Q: The target is a bacterial DNA polymerase beta domain protein region: MTPLLKEARSRLEETLLAAFPDLQGVYLFGSAASGAPREDSDVDLGLLLPPGGLPPDPWKLGETGARLEGILGRPVDLVDLRRADTVFRHQVVSTGRLLLVRDPRAAAEFEMLTLSFYQKLNEERREILEEIRRTGRVLHP

The starting binder is a nanobody: DVQLQESGGGLVQAGGSLRLSCAASGSLAGMLRVGWWRQAPGKEREFVARINMYGRPYLADSVKGRFTISIDSAENTLALQMNRLKPEDTAVYYCFAYGGINYWGQGTQVTVSS

Computed backbone of the complex, before any changes:
């Protein structure tokens, strides 16, 4: 995976910028759900697009993923990071790698806010769990 | 936090059909991928099918042409339509979702008699 990504980096960037001219950055993260990660696993890419715009056309995301699959020889899945939930964004920021950066300030801000929102989410969950423990009411997943 | 609940398993004769369903407590549309794995007795869990958030399916070679995967966004459910079932399809079928972390269902038994 790593040597393939190094060789293909400029092709990846060209393809992504052709589809998303205002792209701010790209994160590489994760592997196929539930499977033990292998070198032939999916390539998961998180796209950082400007805030406030319309969501990307799903067909465009799917077509771009297919073009990248042709380049990499692996299935490629794309996600619009700003539209992902807090847990998802945190996993990408904390365990992924910033593969491409077009707007370093936007990427830094996104990461800072993601960690801040995740910490706030954990505080709310902790307070809820402490209340459940104190009152004796138990909620099962 | 997403909880997954499978249904639709059971006993069916070879050549028959079953439709598995997976209901989710959180939005499946926010997941990168959702899908199905299965585990037969004495064997390792194996991939069956998945679908990404844009509707692109991927199926294992052993089930291509027989199984179809779909998401019903309105009902927030994932479905696996299984046709022309074979005894070797006998397994516990697990729903999964991936959205930064993995979520798994408890599994539903499918038994295909000859």
């Amino acid at each position: 995976m790593t040597p393939l990504l190094k060789e293909a980096r400029s092709r990846l960037e060209e393809t992504l910028l052709a589809a998303f001219p205002d792209l701010q950055g790209v994160y590489l993260f994760g592997s196929a759900a539930s499977g033990a990660p292998r070198e032939d696993s999916d390539v998961d890419l998180g796209l950082l697009l400007p805030p406030g715009g319309l969501p990307p056309d799903p067909w465009k995301l799917g077509e771009t993923g297919a073009r990248l699959e042709g380049i990499l020889g692996r299935p490629v899945d794309l996600v619009d990071l700003r539209r992902a939930d807090t847990v998802f964004r945190h996993q990408v920021v904390s365990t992924g790698r910033l593969l491409l950066v077009r707007d370093p300030r936007a990427a830094a801000e996104f990461e800072m806010l993601t960690l801040s929102f995740y910490q706030k989410l954990n505080e709310e969950r902790r307070e809820i769990l402490e209340e459940i423990r104190r009152t004796g009411r138990v909620l099962h997943p | 936090d997403v909880q997954l609940q499978e249904s639709g398993g059971g006993l069916v004769q070879a050549g028959g059909s079953l439709r598995l369903s997976c209901a989710a407590s959180g939005s499946l549309a926010g997941m990168l991928r959702v899908g199905w794995w299965r585990q037969a007795p004495g064997k390792e869990r194996e991939f069956v099918a998945r679908i990404n958030m844009y509707g692109r399916p991927y199926l294992a070679d052993s089930v291509k042409g027989r199984f179809t995967i779909s998401i019903d966004s309105a009902e927030n459910t994932l479905a696996l339509q299984m046709n022309r079932l074979k005894p070797e399809d006998t397994a516990v079928y697990y729903c999964f979702a991936y959205g930064g972390i993995n979520y798994w269902g408890q599994g539903t038994q499918v038994t295909v008699s000859s």

How does it sit on the target?

A: Numbering each chain sequentially, without an antibody scheme, the binder's Arg33 in CDR1 forms salt bridges with the target's Asp42, Asp44 and Asp77, while Leu32 rests against target Phe29 and Phe88. CDR2 reaches target Asp42, Glu69, Asp77 and a helix carrying Pro58 and Leu61. CDR3 meets target Phe29, Val87 and Gln91. These structures and all effects on binding are computed rather than measured.

Q: Call the best design so far the template. What happens with the swaps Y58R and G99N?

A: Tyr58 in CDR2 has no consistent target contact, and Gly99 in CDR3 only grazes target Phe88. The candidate is predicted to bind better and becomes the template. Arg58 forms a salt bridge with target Glu69 and lies against Pro75. Asn99 brushes target Asp85 and Phe88, while binder Leu32 loses its packing against Phe88. The added charge pair is a plausible cause, though neither swap is tested alone.

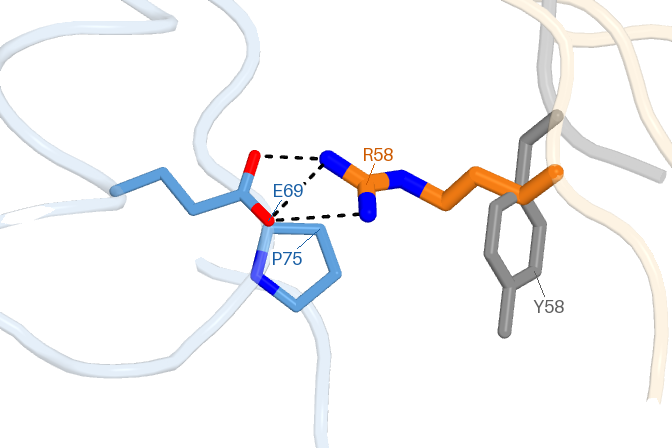
Y58R is shown with the old side chain in gray, the new one in orange, and target Glu69 and Pro75 in blue. Only one of the repeated predictions is pictured each time, with dashes for its possible hydrogen bonds; some don't hold up in repeat predictions, and the text doesn't count them.

Q: What about N52H with R58I?

A: Asn52 in CDR2 hydrogen-bonds to target Asp77, and Arg58 pairs with target Glu69. The modelled interface deteriorates sharply, with no reliable placement of the binder and so no new contacts to read. Isoleucine cannot keep the salt bridge, and histidine may fit poorly in asparagine's place.

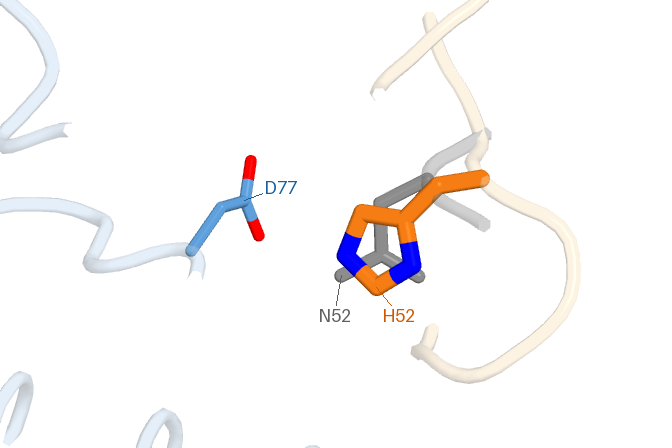
N52H is overlaid on the template's pose beside target Asp77.

Q: And Y98L with I101S, both in CDR3?

A: Tyr98 lightly touches target Phe29, Gly30 and Asp44, and Ile101 leans on target Gln91. This candidate is far less likely to bind, by the model, and its position is uncertain. Losing the aromatic ring beside Phe29 may matter, but the serine could also contribute.

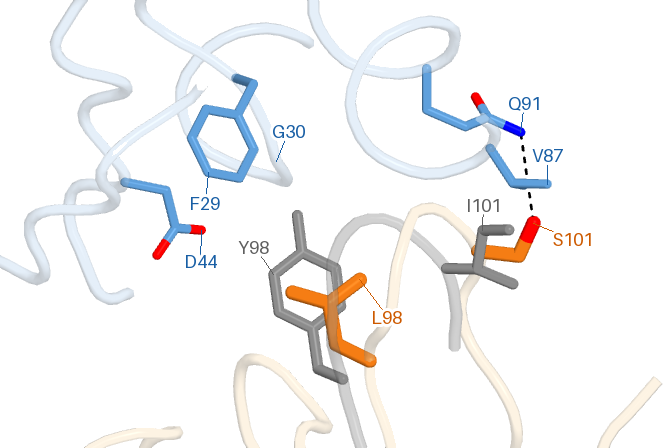
Y98L and I101S appear with target Phe29, Gly30, Asp44, Val87 and Gln91.

Q: How do R33Y and R56K fare?

A: Arg33 bridges to target Asp42, Asp44 and Asp77, and Arg56 in CDR2 to target Glu69. The candidate is predicted to bind much worse, with no dependable pose. Lysine keeps its charge but tyrosine is neutral, so leaving the aspartate cluster without Arg33 is the likelier problem.

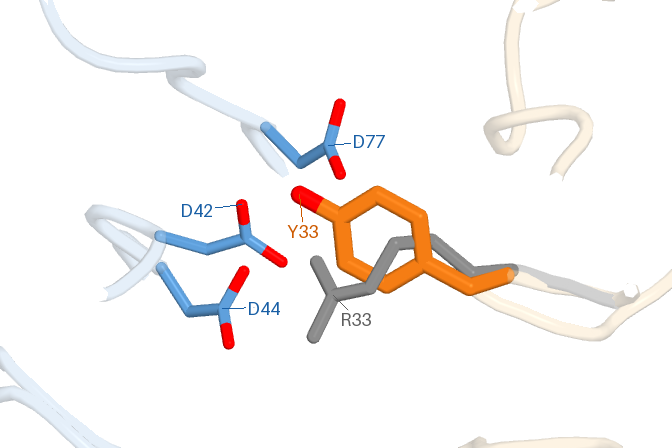
R33Y is superimposed on the template's pose near target Asp42, Asp44 and Asp77.

Q: What do R50H and N99L do?

A: Arg50 in CDR2 forms a salt bridge with target Asp42, and Asn99 skims target Asp85 and Phe88. The modelled interface deteriorates greatly, and no clear arrangement emerges. Histidine, shorter and mostly uncharged, probably cannot maintain the bridge. The leucine's share is unknown.

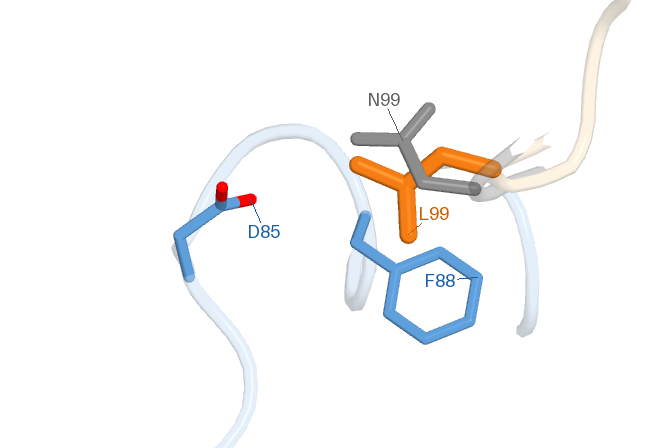
N99L is placed on the template's pose beside target Asp85 and Phe88.

Q: What comes of M31F and P57T?

A: Neither Met31 in CDR1 nor Pro57 in CDR2 keeps a steady hold on the target. The modelled interface improves, and both swaps enter the template. The new residues make no stable contact either, although binder Tyr98 gains a hydrogen bond to target Asp44. The loops may settle differently, but contacts at the swapped positions do not explain the gain.

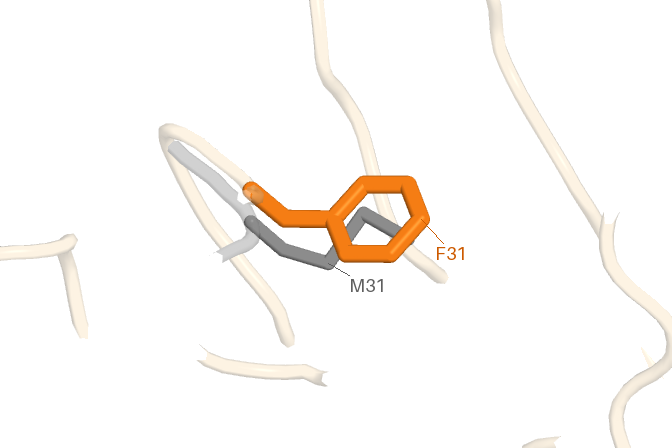
M31F is shown with no target residue near enough to draw.

Q: How about G30E with N52A?

A: The binder's Gly30 in CDR1 grazes target Phe88, and Asn52 hydrogen-bonds to target Asp77. By the model, this candidate is much less likely to bind, and it cannot be placed with confidence. Alanine cannot make that side-chain bond, and glutamate may be repelled by this acidic surface.

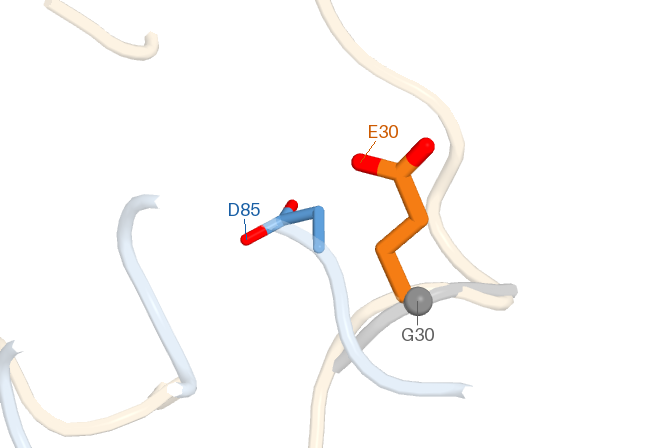
G30E is overlaid on the template's pose near target Asp85.

Q: And L32W with N52R?

A: Leu32 nestles against target Phe29, Asp44 and Asp77, the last also being Asn52's partner. The candidate is predicted to bind far worse, with no settled pose. Both replacements are much larger, so crowding could outweigh any attraction between arginine and the aspartates.

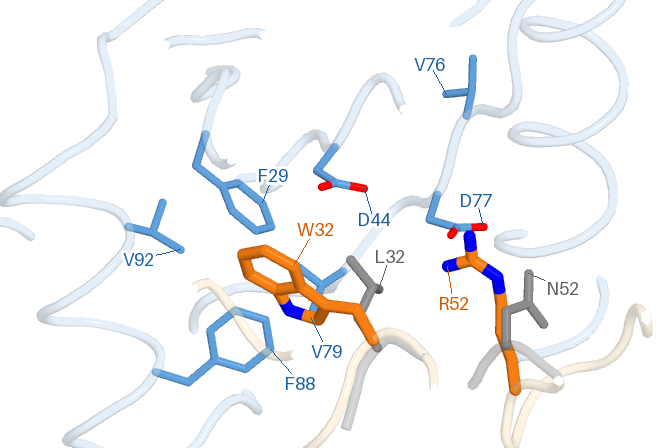
L32W and N52R are set on the template's pose among target residues including Phe29, Asp44, Asp77 and Phe88.

Q: What follows from R56Q and G100S?

A: Arg56 lies against target Ala66 and pairs with Glu69, while the backbone of Gly100 in CDR3 hydrogen-bonds to target Gln91. The modelled interface deteriorates severely, leaving the new contacts uncertain. Glutamine gives up the charge, and serine may disfavor a backbone shape that glycine allows.

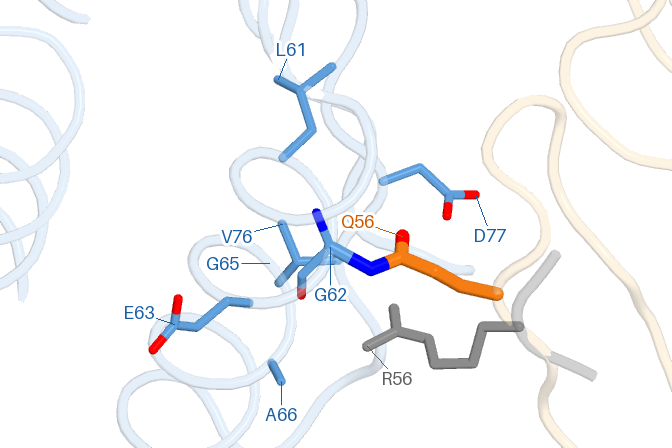
R56Q appears with nearby target residues including Gly62, Ala66 and Asp77.

Q: What about M53I and Y98F?

A: Met53 in CDR2 rests on target Val79, and Tyr98 hydrogen-bonds to target Asp44. The candidate is predicted to bind about as well as the template, so neither swap is kept. Phe98 sits against target Phe29, Gly30 and Asp44, but Ile53 has no lasting contact, and binder Gly100 loses its bond to target Gln91. Gains and losses may cancel.

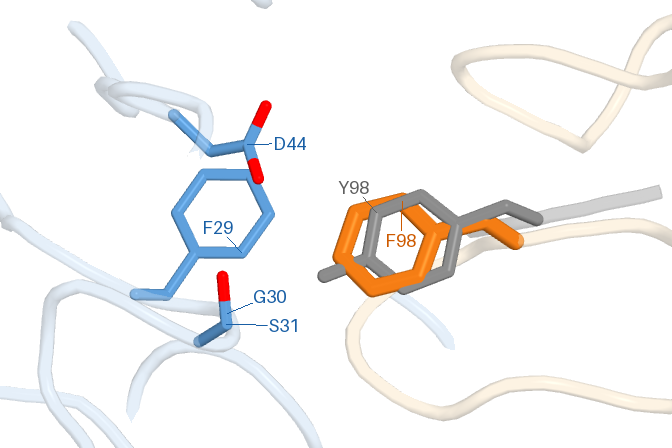
Y98F is shown with target Phe29, Gly30, Ser31 and Asp44.

Q: How does R33H with Y98W turn out?

A: Arg33 engages the target's aspartate cluster, and Tyr98 bonds to one member, Asp44. The model makes this candidate far less likely to bind and gives it no trustworthy pose. Histidine lacks arginine's reach and dependable charge, and tryptophan may be too bulky here.

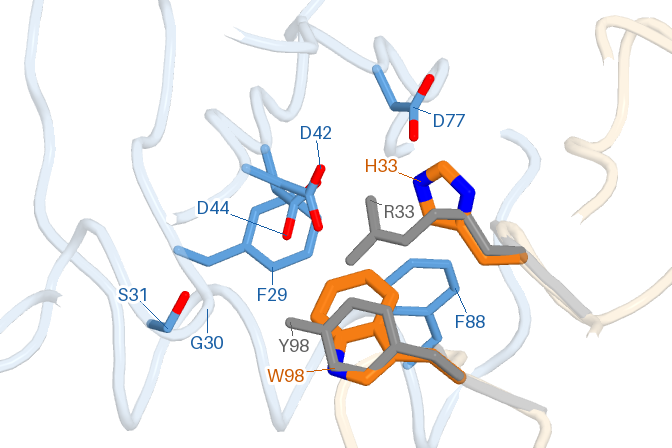
Y98W and R33H are overlaid on the template's pose near target Phe29, Asp42, Asp44 and Asp77.

Q: And R33S with Y54F?

A: Arg33 holds the same salt bridges. Tyr54 in CDR2 fits against target Pro58, Leu61, Gly62 and Leu78, and hydrogen-bonds to the Leu78 backbone. The candidate is predicted to bind much worse, and its placement is unresolved. Serine removes a charge and phenylalanine a hydroxyl, so either could be responsible.

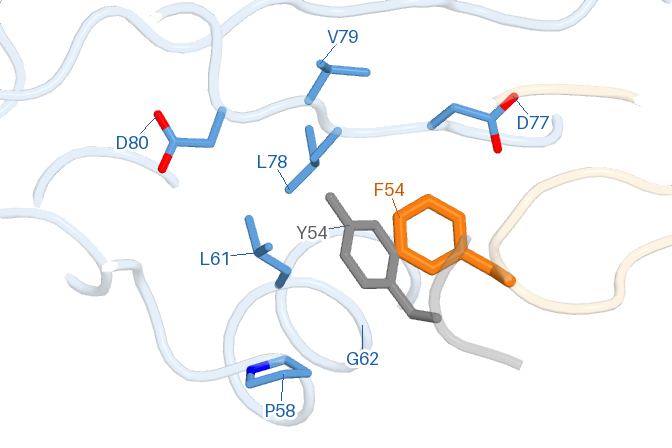
Y54F appears among target residues including Pro58, Leu61, Gly62 and Leu78.

Q: What happens when Y98F is paired with I101G?

A: Tyr98 hydrogen-bonds to target Asp44, and Ile101 rests against target Gln91. This candidate is more likely to bind, by the model, and becomes the template. Phe98 lies against target Phe29, Gly30 and Asp44. Gly101 only brushes target Gln91, and binder Gly100 loses its bond to that residue. Ring packing or a more flexible loop may help, but Y98F gave no net gain alongside M53I, so the credit cannot be assigned.

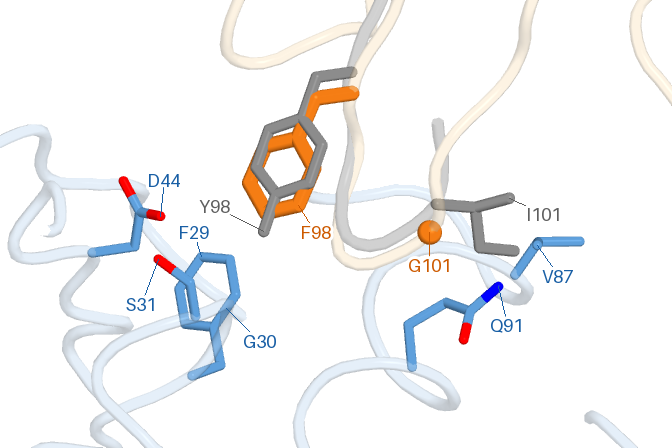
Y98F and I101G are shown with target Phe29, Gly30, Ser31, Asp44, Val87 and Gln91.

Q: What do Y54K and Y103R bring?

A: Tyr54 sits against the target helix around Leu61 and bonds to the Leu78 backbone. Tyr103 in CDR3 skims target Val87 and Gln91. The modelled interface deteriorates drastically, with no convincing pose. Lysine probably cannot reproduce the tyrosine's flat packing surface, although Arg103 may also play a part.

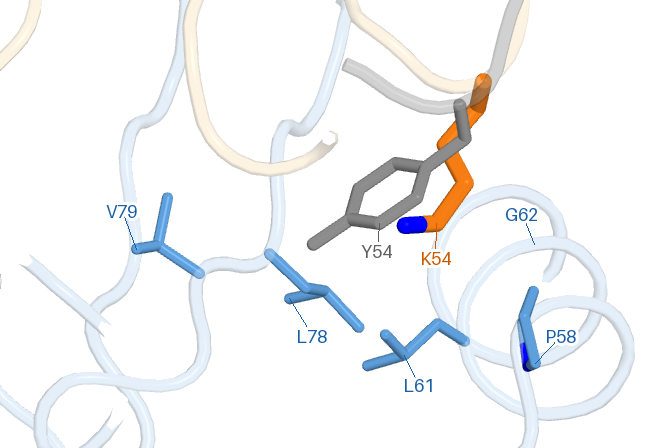
Y54K is shown beside target Pro58, Leu61, Gly62, Leu78 and Val79.

Q: How about Y54F with G100Y?

A: Tyr54 has those same contacts, and Gly100 lightly touches target Phe29, Phe88 and Gln91. The candidate is predicted to bind far worse and has no reliable orientation. Phenylalanine cannot bond to the target's Leu78 backbone, and a ring replacing glycine may crowd the interface.

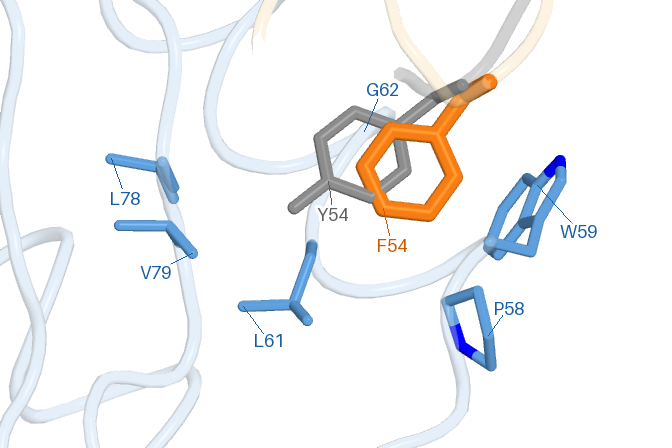
Y54F is laid over the template's pose near target Pro58, Trp59, Leu61 and Leu78.

Q: And L32F with N99M?

A: Leu32 contacts target Phe29, Asp44, Asp77 and Phe88, and Asn99 now rests on Phe88 too. By the model, binding is much less likely, and the new contacts cannot be trusted. The leucine's space may be too tight for a ring, though methionine could also disturb the packing.

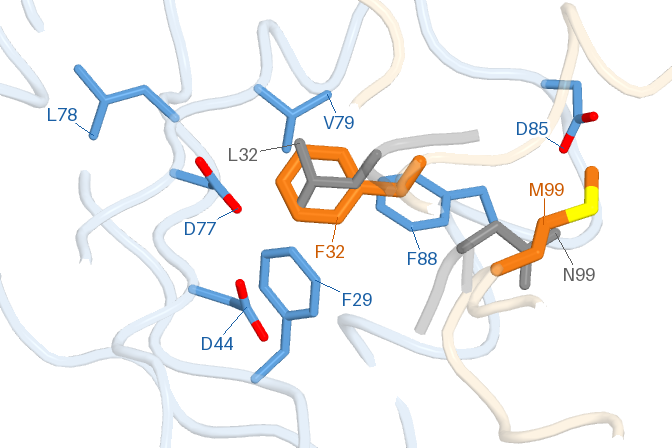
L32F and N99M appear with target residues including Phe29, Asp44, Asp77 and Phe88.

Q: What results from L32V and R58L?

A: Leu32 occupies that same site, while Arg58 pairs with target Glu69 and lies against Pro75. The modelled interface deteriorates greatly, though a pose is still defined. Val32 keeps target Phe29, Asp77 and Phe88 but loses Asp44. Leu58 makes no steady contact, and binder Tyr54 stops packing against target Leu78. The missing salt bridge and looser packing are both plausible causes.

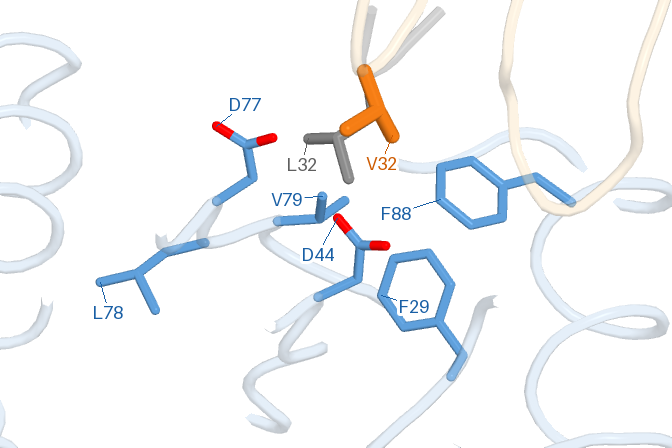
L32V is shown among target residues including Phe29, Asp44, Asp77 and Phe88.

Q: What about R33Y with R58K?

A: Arg33 bridges to the target's aspartate cluster, and Arg58 to target Glu69. The candidate is predicted to bind far worse, without a credible pose. As with R33Y and R56K, suspicion falls on the lost charge at position 33, though lysine may not fully replace arginine.

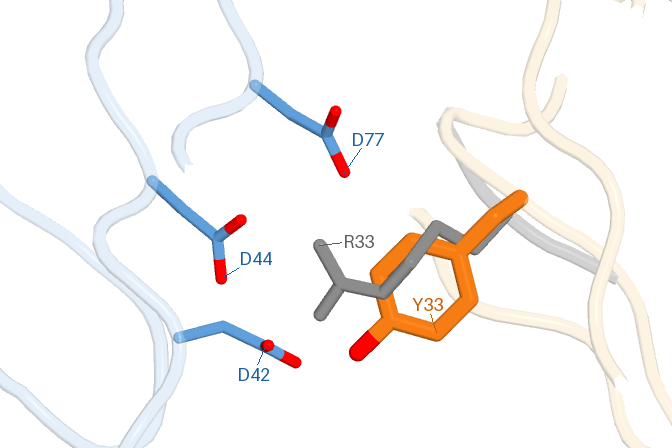
R33Y is overlaid on the template's pose beside target Asp42, Asp44 and Asp77.

Q: Which design is best overall?

A: The one carrying M31F, P57T, Y58R, Y98F, G99N and I101G. It is predicted to bind far better than the start, with a confidently modelled interface that also includes a salt bridge from framework Asp1 to target Arg125.

Its sequence is: DVQLQESGGGLVQAGGSLRLSCAASGSLAGFLRVGWWRQAPGKEREFVARINMYGRTRLADSVKGRFTISIDSAENTLALQMNRLKPEDTAVYYCFAFNGGNYWGQGTQVTVSS

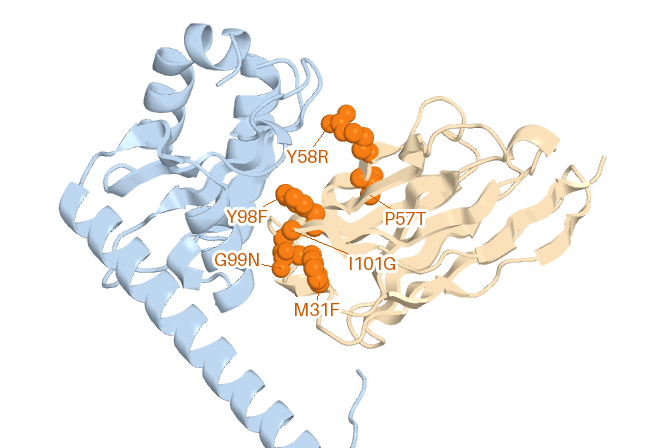
The final complex is shown with the target in pale blue, the binder in pale orange, and side chains that differ from the start as orange spheres.

Q: What does this target want from a binder?

A: The predictions favor long, positive side chains facing its acids: binder Arg33 at target Asp42, Asp44 and Asp77, Arg50 at target Asp42, and Arg56 and Arg58 at target Glu69. They also favor a compact hydrogen-bond donor, Asn52, at target Asp77, and Tyr54, whose ring meets the target helix while its hydroxyl can reach the Leu78 backbone.

Around target Phe29 and Phe88, the preferred binder has a medium-sized Leu32, a single aromatic ring at 98 and a small-sided CDR3 stretch of Asn99, Gly100 and Gly101. Because the swaps come in pairs, each preference is an inference. Still, the predictions argue against removing these arginines' charges, giving up the hydrogen bonds at 52 and 54, resizing Leu32 or adding bulk at 99 and 100.